Target, the dinitrogenase iron-molybdenum cofactor biosynthesis domain-containing protein from Bacteroidota bacterium (possibly one domain of it): MNSDTRRISTGRIRFALAVNRDGRFEKRHFGDASRFLVYEWDGRQWIFLHEKLNIFREEEENPVHNLPEKGRKIMEYLESSGVDVLVSRQFGGNIRLVHRKFIPVIVSHTDPDEVMHVIGKHIQWIHDELTSRPEAYRLFKIKKGILKFPVKK

Starting binder, an 86-residue minibinder: MELTEEERDEKIRDIMEDHLEDFTDLSNDLVNKYMPGSSKDEKFRFKKKYIEEAFELIDGENPLENFVKFLKVKKKFKKDVKKLSQ

Folding the sequences together gives this model.
């Protein structure tokens, strides 16, 4: 986290998009995604960095024992790549862990390009959240062409 | 058959969301137009309070009343941002 503060202060923000094999958003929560597309907003445009296979996708899930551990492993995996924002159609019960490490963005779209266009238009809301929230991030939602968020607690 | 009060409110909320989308795009265009010497942070801080108020109104319990208030927020934003260039 602290190693990424310098990148964020210069407007560079890294996003992991939870997608299936055809590159569209995974319908279920991010732990079911086949891979994560890692993009960076460099202050003015999107740069594709790489993809990361979800090597934990097929680990057994046990509601009591494995759910938080699988999600934790995935988050550590993404955190090691400097990811700031996790974009998915669902977060499920993992949201309590996710929002402490990443800005969670829920989408209803299936096409990453549409989502990235909307985020790029409103990137300063993401930047503001990253720089102003020390404990846990708010849950953002892409709906139509807007980036929705809860206004003040 | 007539719409229930809940169904009518949802339709109004959908319309408000379309207008909010237009407003967020417009707000970006207007701060760029009338605050050309300002930093990205200054432009954002200026529009932030208006956009946040608009979001709060759209998710409120009285959609029709709040839509009227939203239109007033939009009108006030347009007036206020133009003053920055004058």
């Amino acid at each position: 986290m602290n190693s990424d503060t310098r990148r964020i202060s210069t407007g560079r923000i890294r996003f992991a998009l939870a997608v299936n094999r055809d590159g569209r958003f995974e319908k279920r929560h991010f732990g079911d995604a086949s891979r994560f597309l890692v993009y960076e907003w460099d202050g003015r445009q999107w740069i594709f960095l790489h993809e990361k296979l979800n090597i934990f996708r097929e680990e057994e899930e046990n509601p009591v024992h494995n759910l938080p551990e699988k999600g934790r492993k995935i988050m550590e995996y993404l955190e090691s790549s400097g990811v700031d924002v996790l974009v998915s159609r669902q977060f499920g019960g993992n949201i309590r862990l996710v929002h402490r490490k990443f800005i969670p963005v829920i989408v209803s779209h299936t096409d990453p390009d549409e989502v990235m266009h909307v985020i790029g238009k409103h990137i300063q809301w993401i930047h503001d959240e990253l720089t102003s929230r020390p404990e846990a991030y708010r849950l953002f939602k892409i709906k139509k062409g807007i980036l929705k968020f809860p206004v003040k607690k | 058959m007539e719409l229930t009060e809940e169904e009518r409110d949802e339709k109004i909320r959908d319309i408000m969301e379309d207008h909010l989308e237009d407003f967020t795009d417009l707000s970006n265009d207007l701060v760029n137009k009338y605050m050309p010497g300002s930093s990205k942070d200054e432009k954002f801080r200026f529009k932030k309070k208006y956009i946040e108020e608009a979001f709060e109104l759209i998710d409120g319990e009285n959609p029709l009343e709040n839509f009227v208030k939203f239109l007033k927020v939009k009108k006030k934003f347009k007036k206020d941002v133009k003053k920055l260039s004058q």

The interfaces here are model-generated and the binding effects are predictions scored from them; nothing was measured.

### p.Asp14Trp + p.Lys48Met

Is the p.Asp14Trp + p.Lys48Met variant of the starting design predicted to bind the target more strongly?

No, it is predicted to bind far more weakly, so the starting design remains the working design. In that design, the binder's Asp14 sits in helix 1, just within reach of target Lys144. Lys48, in helix 2, packs against target Trp125 and forms a salt bridge with Asp128. With both edits, the model finds no reliable placement for the binder. Methionine cannot replace lysine's charge opposite Asp128, which may contribute, but the pair does not separate the two effects.

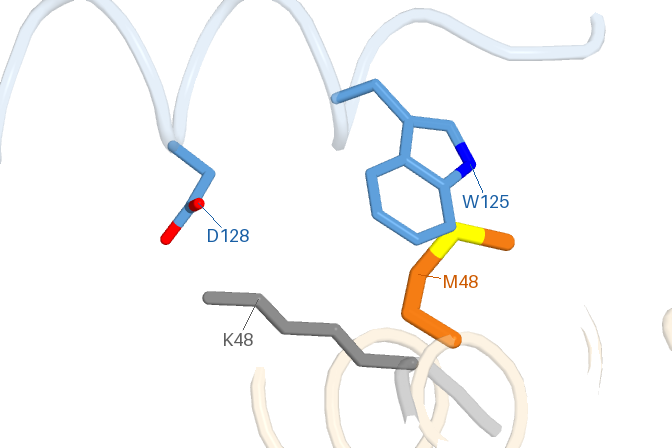
Close-up of p.Lys48Met near target Trp125 and Asp128, laid onto the earlier design's pose, with the old side chain gray, the new one orange and the target's residues blue. Only one of the repeated predictions is pictured each time, with dashes for its possible hydrogen bonds; a bond that most other predictions lack is treated as absent in the text.

### p.Lys40Glu

Indicate whether p.Lys40Glu raises, lowers, or preserves predicted binding to the target.

It raises it, and the edit joins the working design. At the start of helix 2, the Lys40 side chain hydrogen-bonds to the backbone of target Gly43. In the edited design that bond is gone, and residue 40's own backbone bonds to target Gln124 instead. Elsewhere, binder Phe55 gains packing on Leu147. A negative charge may simply suit this lysine-rich target better than a positive one.

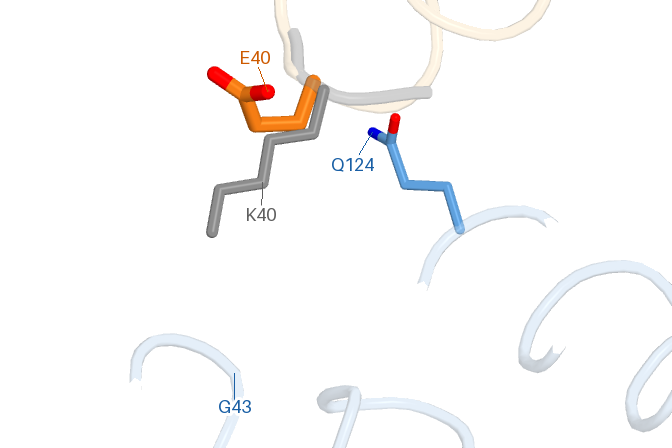
Close-up of p.Lys40Glu with target Gly43 and Gln124.

### p.Asp25Glu + p.Lys47Glu

Would you be able to tell me whether p.Asp25Glu + p.Lys47Glu damages the modelled interface between this binder and the target?

Yes, predicted binding suffers badly, and neither edit is kept. Asp25, in helix 1, forms a salt bridge with target Lys121, while Lys47, in helix 2, lies loosely beside Gln124. The edited binder has no dependable pose. Glutamate keeps the charge of Asp25 but is longer, whereas the edit at 47 reverses a charge. The contacts cannot say which change matters more.

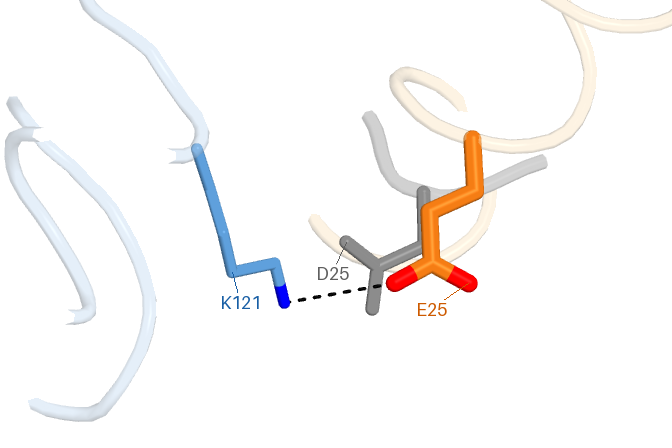
Close-up of p.Asp25Glu with target Lys121.

### p.Asn28Phe + p.Ile51Leu

What happens to predicted binding of the target when the binder carries p.Asn28Phe + p.Ile51Leu?

Binding probably deteriorates, and the working design is unchanged. Asn28, in helix 1, lies near target Lys121; Phe28 has no lasting contact with the target. In helix 2, Leu51 packs on Trp125 just as Ile51 does. The visible loss is therefore at 28, where a large nonpolar ring may be a poor neighbor for a charged lysine, although the edits are not tested apart.

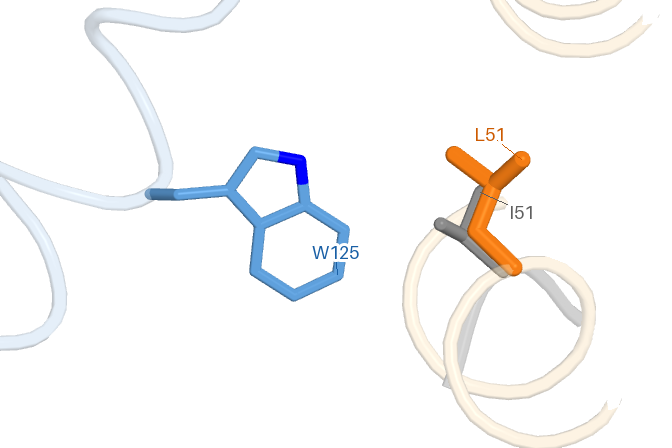
Close-up of p.Ile51Leu with target Trp125.

### p.Glu21Gln + p.Ile58Ala

Does p.Glu21Gln + p.Ile58Ala leave the predicted binding affinity of the binder intact?

Yes, affinity is expected to be about the same, so the working design stands. Glu21, in helix 1, packs on target Gly145 and Ile146. Gln21 keeps Ile146, and its side chain hydrogen-bonds to the backbone of Lys144. In helix 2, Ile58 makes only slight contact with Lys148, and the smaller Ala58 loses it. The new polar bond may offset what is given up.

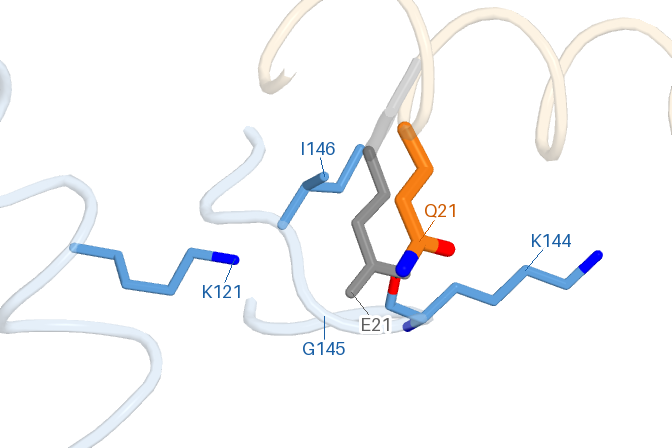
Close-up of p.Glu21Gln with target Lys121, Lys144, Gly145 and Ile146.

### p.Glu40Arg + p.Glu56Asp

Is the p.Glu40Arg + p.Glu56Asp variant predicted to bind the target more strongly?

No, it is predicted to bind more weakly, and Glu40 and Glu56 stay. Arg40 regains a side-chain hydrogen bond to the backbone of target Gly43 and keeps the backbone bond to Gln124. Asp56, in helix 2, remains at the edge of Val151, as Glu56 was, but neighboring Glu52 no longer packs on Val151. Restoring a positive charge at 40 may be the cost, in keeping with the earlier gain from p.Lys40Glu, though the edit at 56 muddies the comparison.

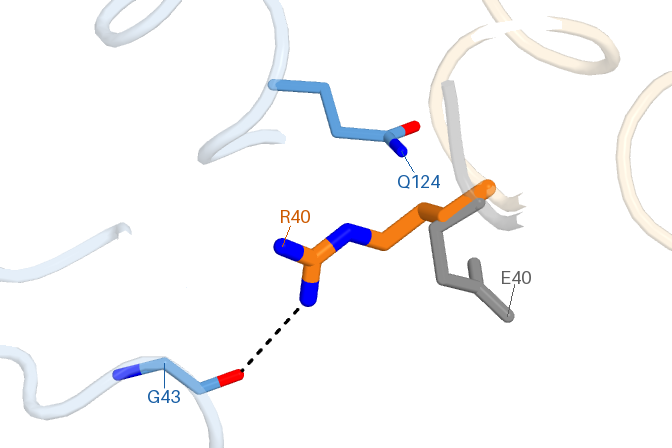
Close-up of p.Glu40Arg with target Gly43 and Gln124.

### p.Glu56Met + p.Ile58Thr

Indicate whether p.Glu56Met + p.Ile58Thr raises, lowers, or preserves predicted binding to the target.

It roughly preserves it, and the working design is not updated. Met56 shifts from a loose contact with target Val151 to an equally loose one with Lys153. Thr58 stays near Lys148, as Ile58 does. Away from the edits, the backbone of binder Asp14 gains a hydrogen bond to Lys144. Both edited residues sit at the margin of the interface, which may be why so little changes.

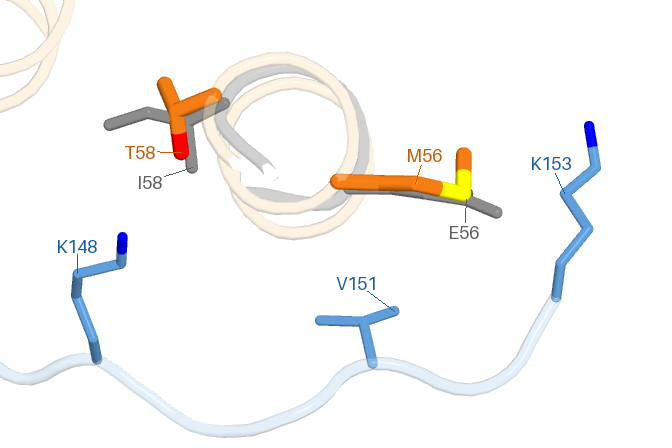
Close-up of p.Glu56Met and p.Ile58Thr with target Lys148, Val151 and Lys153.

### p.Phe44His

Would you be able to tell me whether p.Phe44His damages the modelled interface between this binder and the target?

Yes, predicted binding likely suffers, and Phe44 is retained. Phe44, in helix 2, packs on target Gln124, Trp125 and Asp128, and His44 packs on the same three. The contact list alone therefore does not explain the loss. Histidine is smaller and more polar than phenylalanine, so it may be a weaker partner for Trp125. As the only edit, it ties the effect to this position.

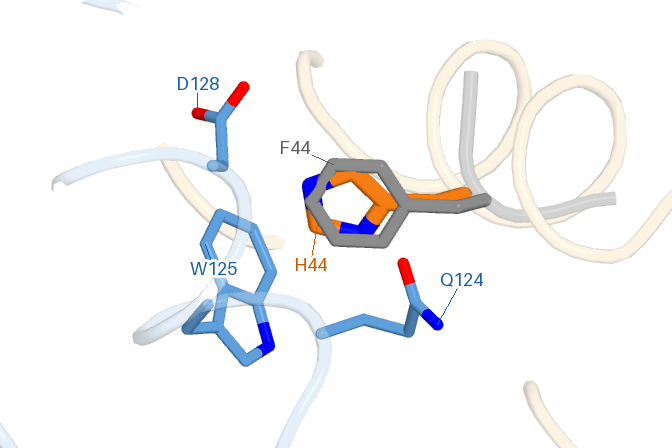
Close-up of p.Phe44His with target Gln124, Trp125 and Asp128.

### p.Glu17Gln + p.Phe44Leu + p.Glu56Tyr

What happens to predicted binding of the target when the binder carries p.Glu17Gln + p.Phe44Leu + p.Glu56Tyr?

Binding probably deteriorates sharply, and none of the three is adopted. Glu17, in helix 1, packs on target Lys143 and Ile146 and forms a salt bridge with Lys143. Phe44 covers Gln124, Trp125 and Asp128, while Glu56 has only a passing contact with Val151. The edited binder cannot be placed with confidence. Losing the charge at 17 or the aromatic ring at 44 could each contribute; the trio leaves the shares unknown.

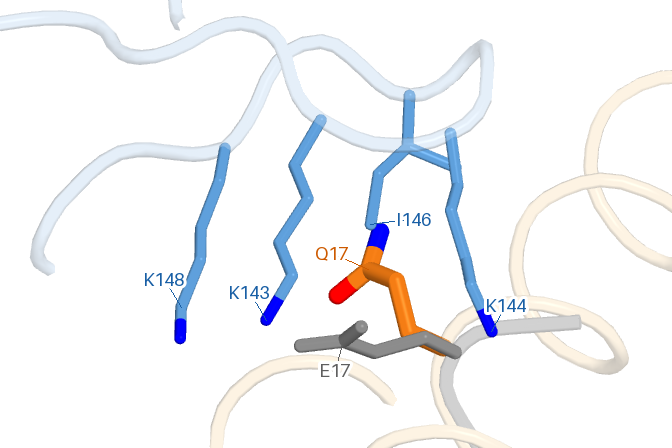
Close-up of p.Glu17Gln near target Lys143, Lys144, Ile146 and Lys148, laid onto the earlier design's pose.

### p.Asn28Asp + p.Val68Pro

Does p.Asn28Asp + p.Val68Pro leave the predicted binding affinity of the binder intact?

No, affinity is actually predicted to increase, and both edits enter the working design. Asn28 has a slight contact with target Lys121, but Asp28 holds no steady one. Residue 68, in helix 3, does not touch the target either before or after. The contacts do not explain this gain, nor do they show which edit brings it.

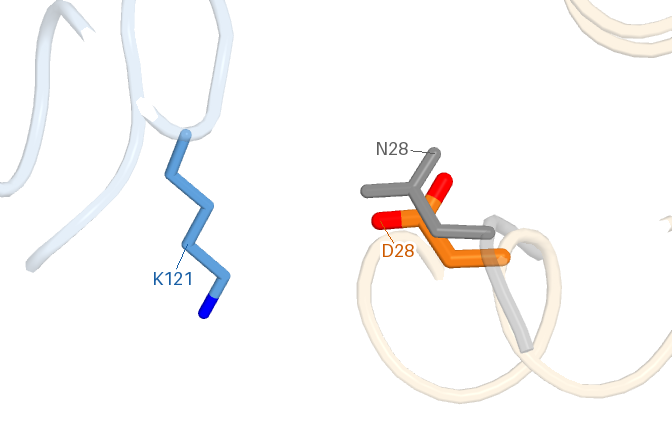
Close-up of p.Asn28Asp with target Lys121.

### p.Phe44Tyr + p.Glu52Gln + p.Phe55Met

Is the p.Phe44Tyr + p.Glu52Gln + p.Phe55Met variant predicted to bind the target more strongly?

No, it is predicted to bind more weakly, and all three edits are dropped. All lie in helix 2. Tyr44 still packs on target Gln124, Trp125 and Asp128, and its side chain adds hydrogen bonds to Asp128 and the backbone of Gln124. Gln52 packs on Phe149 rather than Trp125. Met55 keeps Lys148 and Phe149, and binder Arg45 gains a salt bridge with Asp128. More contacts do not bring a better prediction here; the loss of an aromatic ring at 55 is one possible cost.

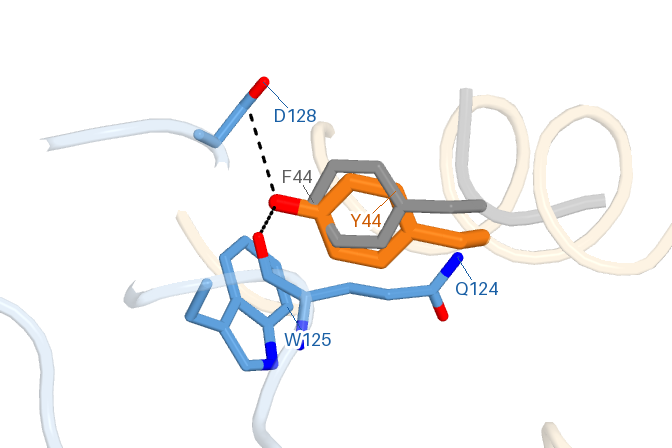
Close-up of p.Phe44Tyr with target Gln124, Trp125 and Asp128.

### p.Asp14Ile + p.Glu56Gln

Indicate whether p.Asp14Ile + p.Glu56Gln raises, lowers, or preserves predicted binding to the target.

It lowers it, so Asp14 and Glu56 remain. In the current working design, Asp14 forms a salt bridge with target Lys143, and its backbone hydrogen-bonds to Lys144. Ile14 keeps neither. Residue 56 has no steady target contact in either version. Isoleucine has no charge to offer a lysine, which probably accounts for part of the drop.

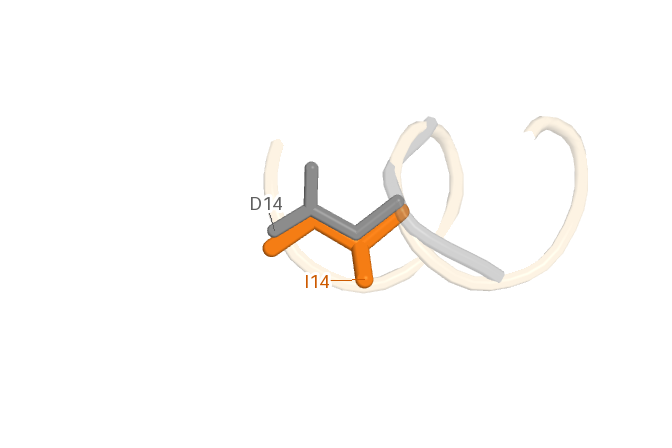
Close-up of p.Asp14Ile, with the old binder laid onto the new pose and no target residue close enough to be drawn.

### p.Thr24Pro + p.Pro36Lys + p.Phe55Trp

Would you be able to tell me whether p.Thr24Pro + p.Pro36Lys + p.Phe55Trp damages the modelled interface between this binder and the target?

No, it likely benefits binding, by prediction, and all three edits are carried forward. Pro24, in helix 1, packs on target Ile146, where Thr24 only grazes it and His122. Residue 36, in a loop, stays clear of the target. Phe55 packs on Lys148 and Phe149; Trp55 packs on Trp125, Ile146, Leu147 and Lys148. Asp25 gains a hydrogen bond to His122 and Asp59 a salt bridge with Lys152, while Glu40 loses its backbone bond to Gln124 and Glu52 its packing on Trp125. Tryptophan's larger aromatic surface may help, but the edits are not separated.

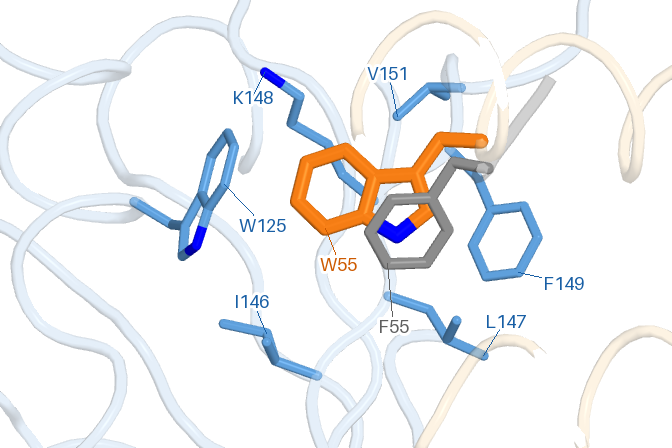
Close-up of p.Phe55Trp with target Trp125, Ile146, Leu147, Lys148, Phe149 and Val151.

### p.Asp14Glu

What happens to predicted binding of the target when the binder carries p.Asp14Glu?

Binding probably stays level, and Asp14 is kept. In the present working design, residue 14 has no steady target contact, and Glu14 has none either. The one recorded difference is elsewhere in helix 1, where Asp22 loses its salt bridge with target Lys144. The edit keeps the negative charge, which fits the small effect.

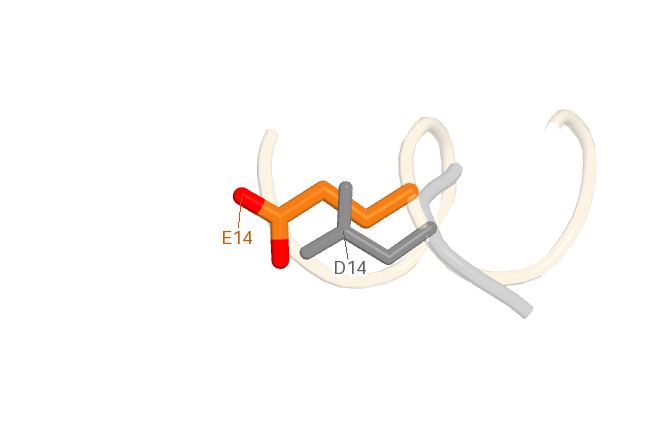
Close-up of p.Asp14Glu, with no target residue close enough to be drawn.

### p.Ser38Lys + p.Ile58Leu + p.Leu84Gln

Does p.Ser38Lys + p.Ile58Leu + p.Leu84Gln leave the predicted binding affinity of the binder intact?

Yes, affinity is predicted to be much the same, and the working design does not change. Residues 38, in a loop, and 84, in helix 3, make no steady target contact in either version. Leu58 packs on target Phe149 as Ile58 does, a swap between nonpolar side chains of similar size. Asp22 again loses its salt bridge with Lys144.

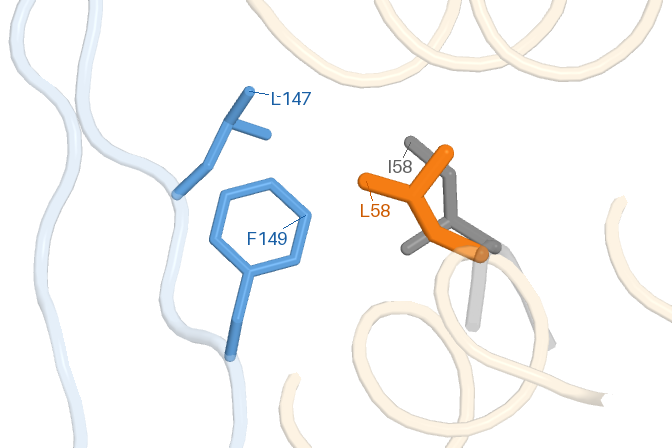
Close-up of p.Ile58Leu with target Leu147 and Phe149.

### p.Phe44Pro + p.Lys48Arg

Is the p.Phe44Pro + p.Lys48Arg variant predicted to bind the target more strongly?

No, it is predicted to bind far more weakly, and both edits are rejected. Phe44 packs on target Gln124, Trp125 and Asp128; Lys48 packs on Trp125 and Asp128 and forms a salt bridge with Asp128. The edited binder has no trustworthy pose. Arginine preserves the positive charge, so the loss of the aromatic ring at 44 is the likelier cause, though this is not isolated.

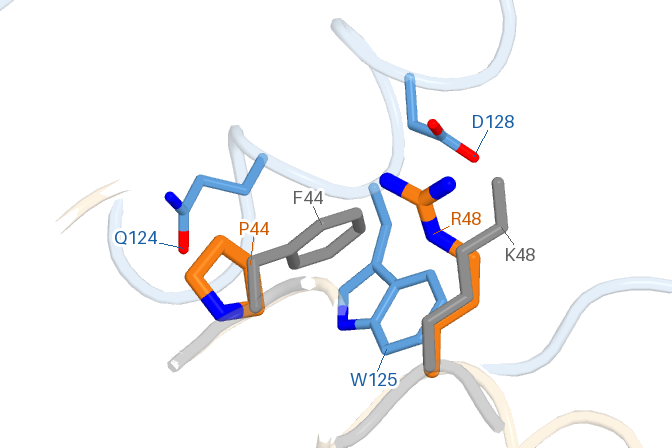
Close-up of p.Phe44Pro and p.Lys48Arg near target Gln124, Trp125 and Asp128, laid onto the earlier design's pose.

### The best design and what this target wants

The best design carries p.Thr24Pro, p.Asn28Asp, p.Pro36Lys, p.Lys40Glu, p.Phe55Trp and p.Val68Pro, and is predicted to bind far better than the start.

Best binder sequence: MELTEEERDEKIRDIMEDHLEDFPDLSDDLVNKYMKGSSEDEKFRFKKKYIEEAWELIDGENPLENFPKFLKVKKKFKKDVKKLSQ

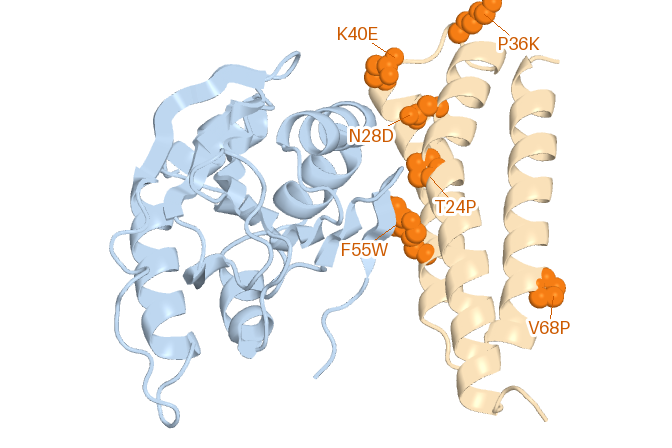
The whole final complex, with the target pale blue, the binder pale orange and the side chains that differ from the start shown as orange spheres.

The predictions favor an acidic helix 1 facing the target's lysines. In the final model, Glu17, Asp18, Asp22 and Asp25 form salt bridges among Lys121, Lys141, Lys143 and Lys144. Glu21 also packs here, though glutamine seems tolerated. At 14, a negative charge looks safer than a large nonpolar side chain, while Pro24 adds packing on Ile146.

Helix 2 needs aromatic and nonpolar side chains. Phe44 is the best supported: histidine alone weakens the prediction, and every combination replacing Phe44 also does worse. Trp55 covers Trp125, Ile146, Leu147 and Lys148, and Ile51 packs on Trp125. Position 58 is forgiving. Lys48 suits Asp128, and Asp59 pairs with Lys152.

At 40, the predictions favor glutamate over a positive charge. They advise against phenylalanine at 28 and against disturbing Asp25 and Lys47 together, with the caution that those edits were tried only in pairs.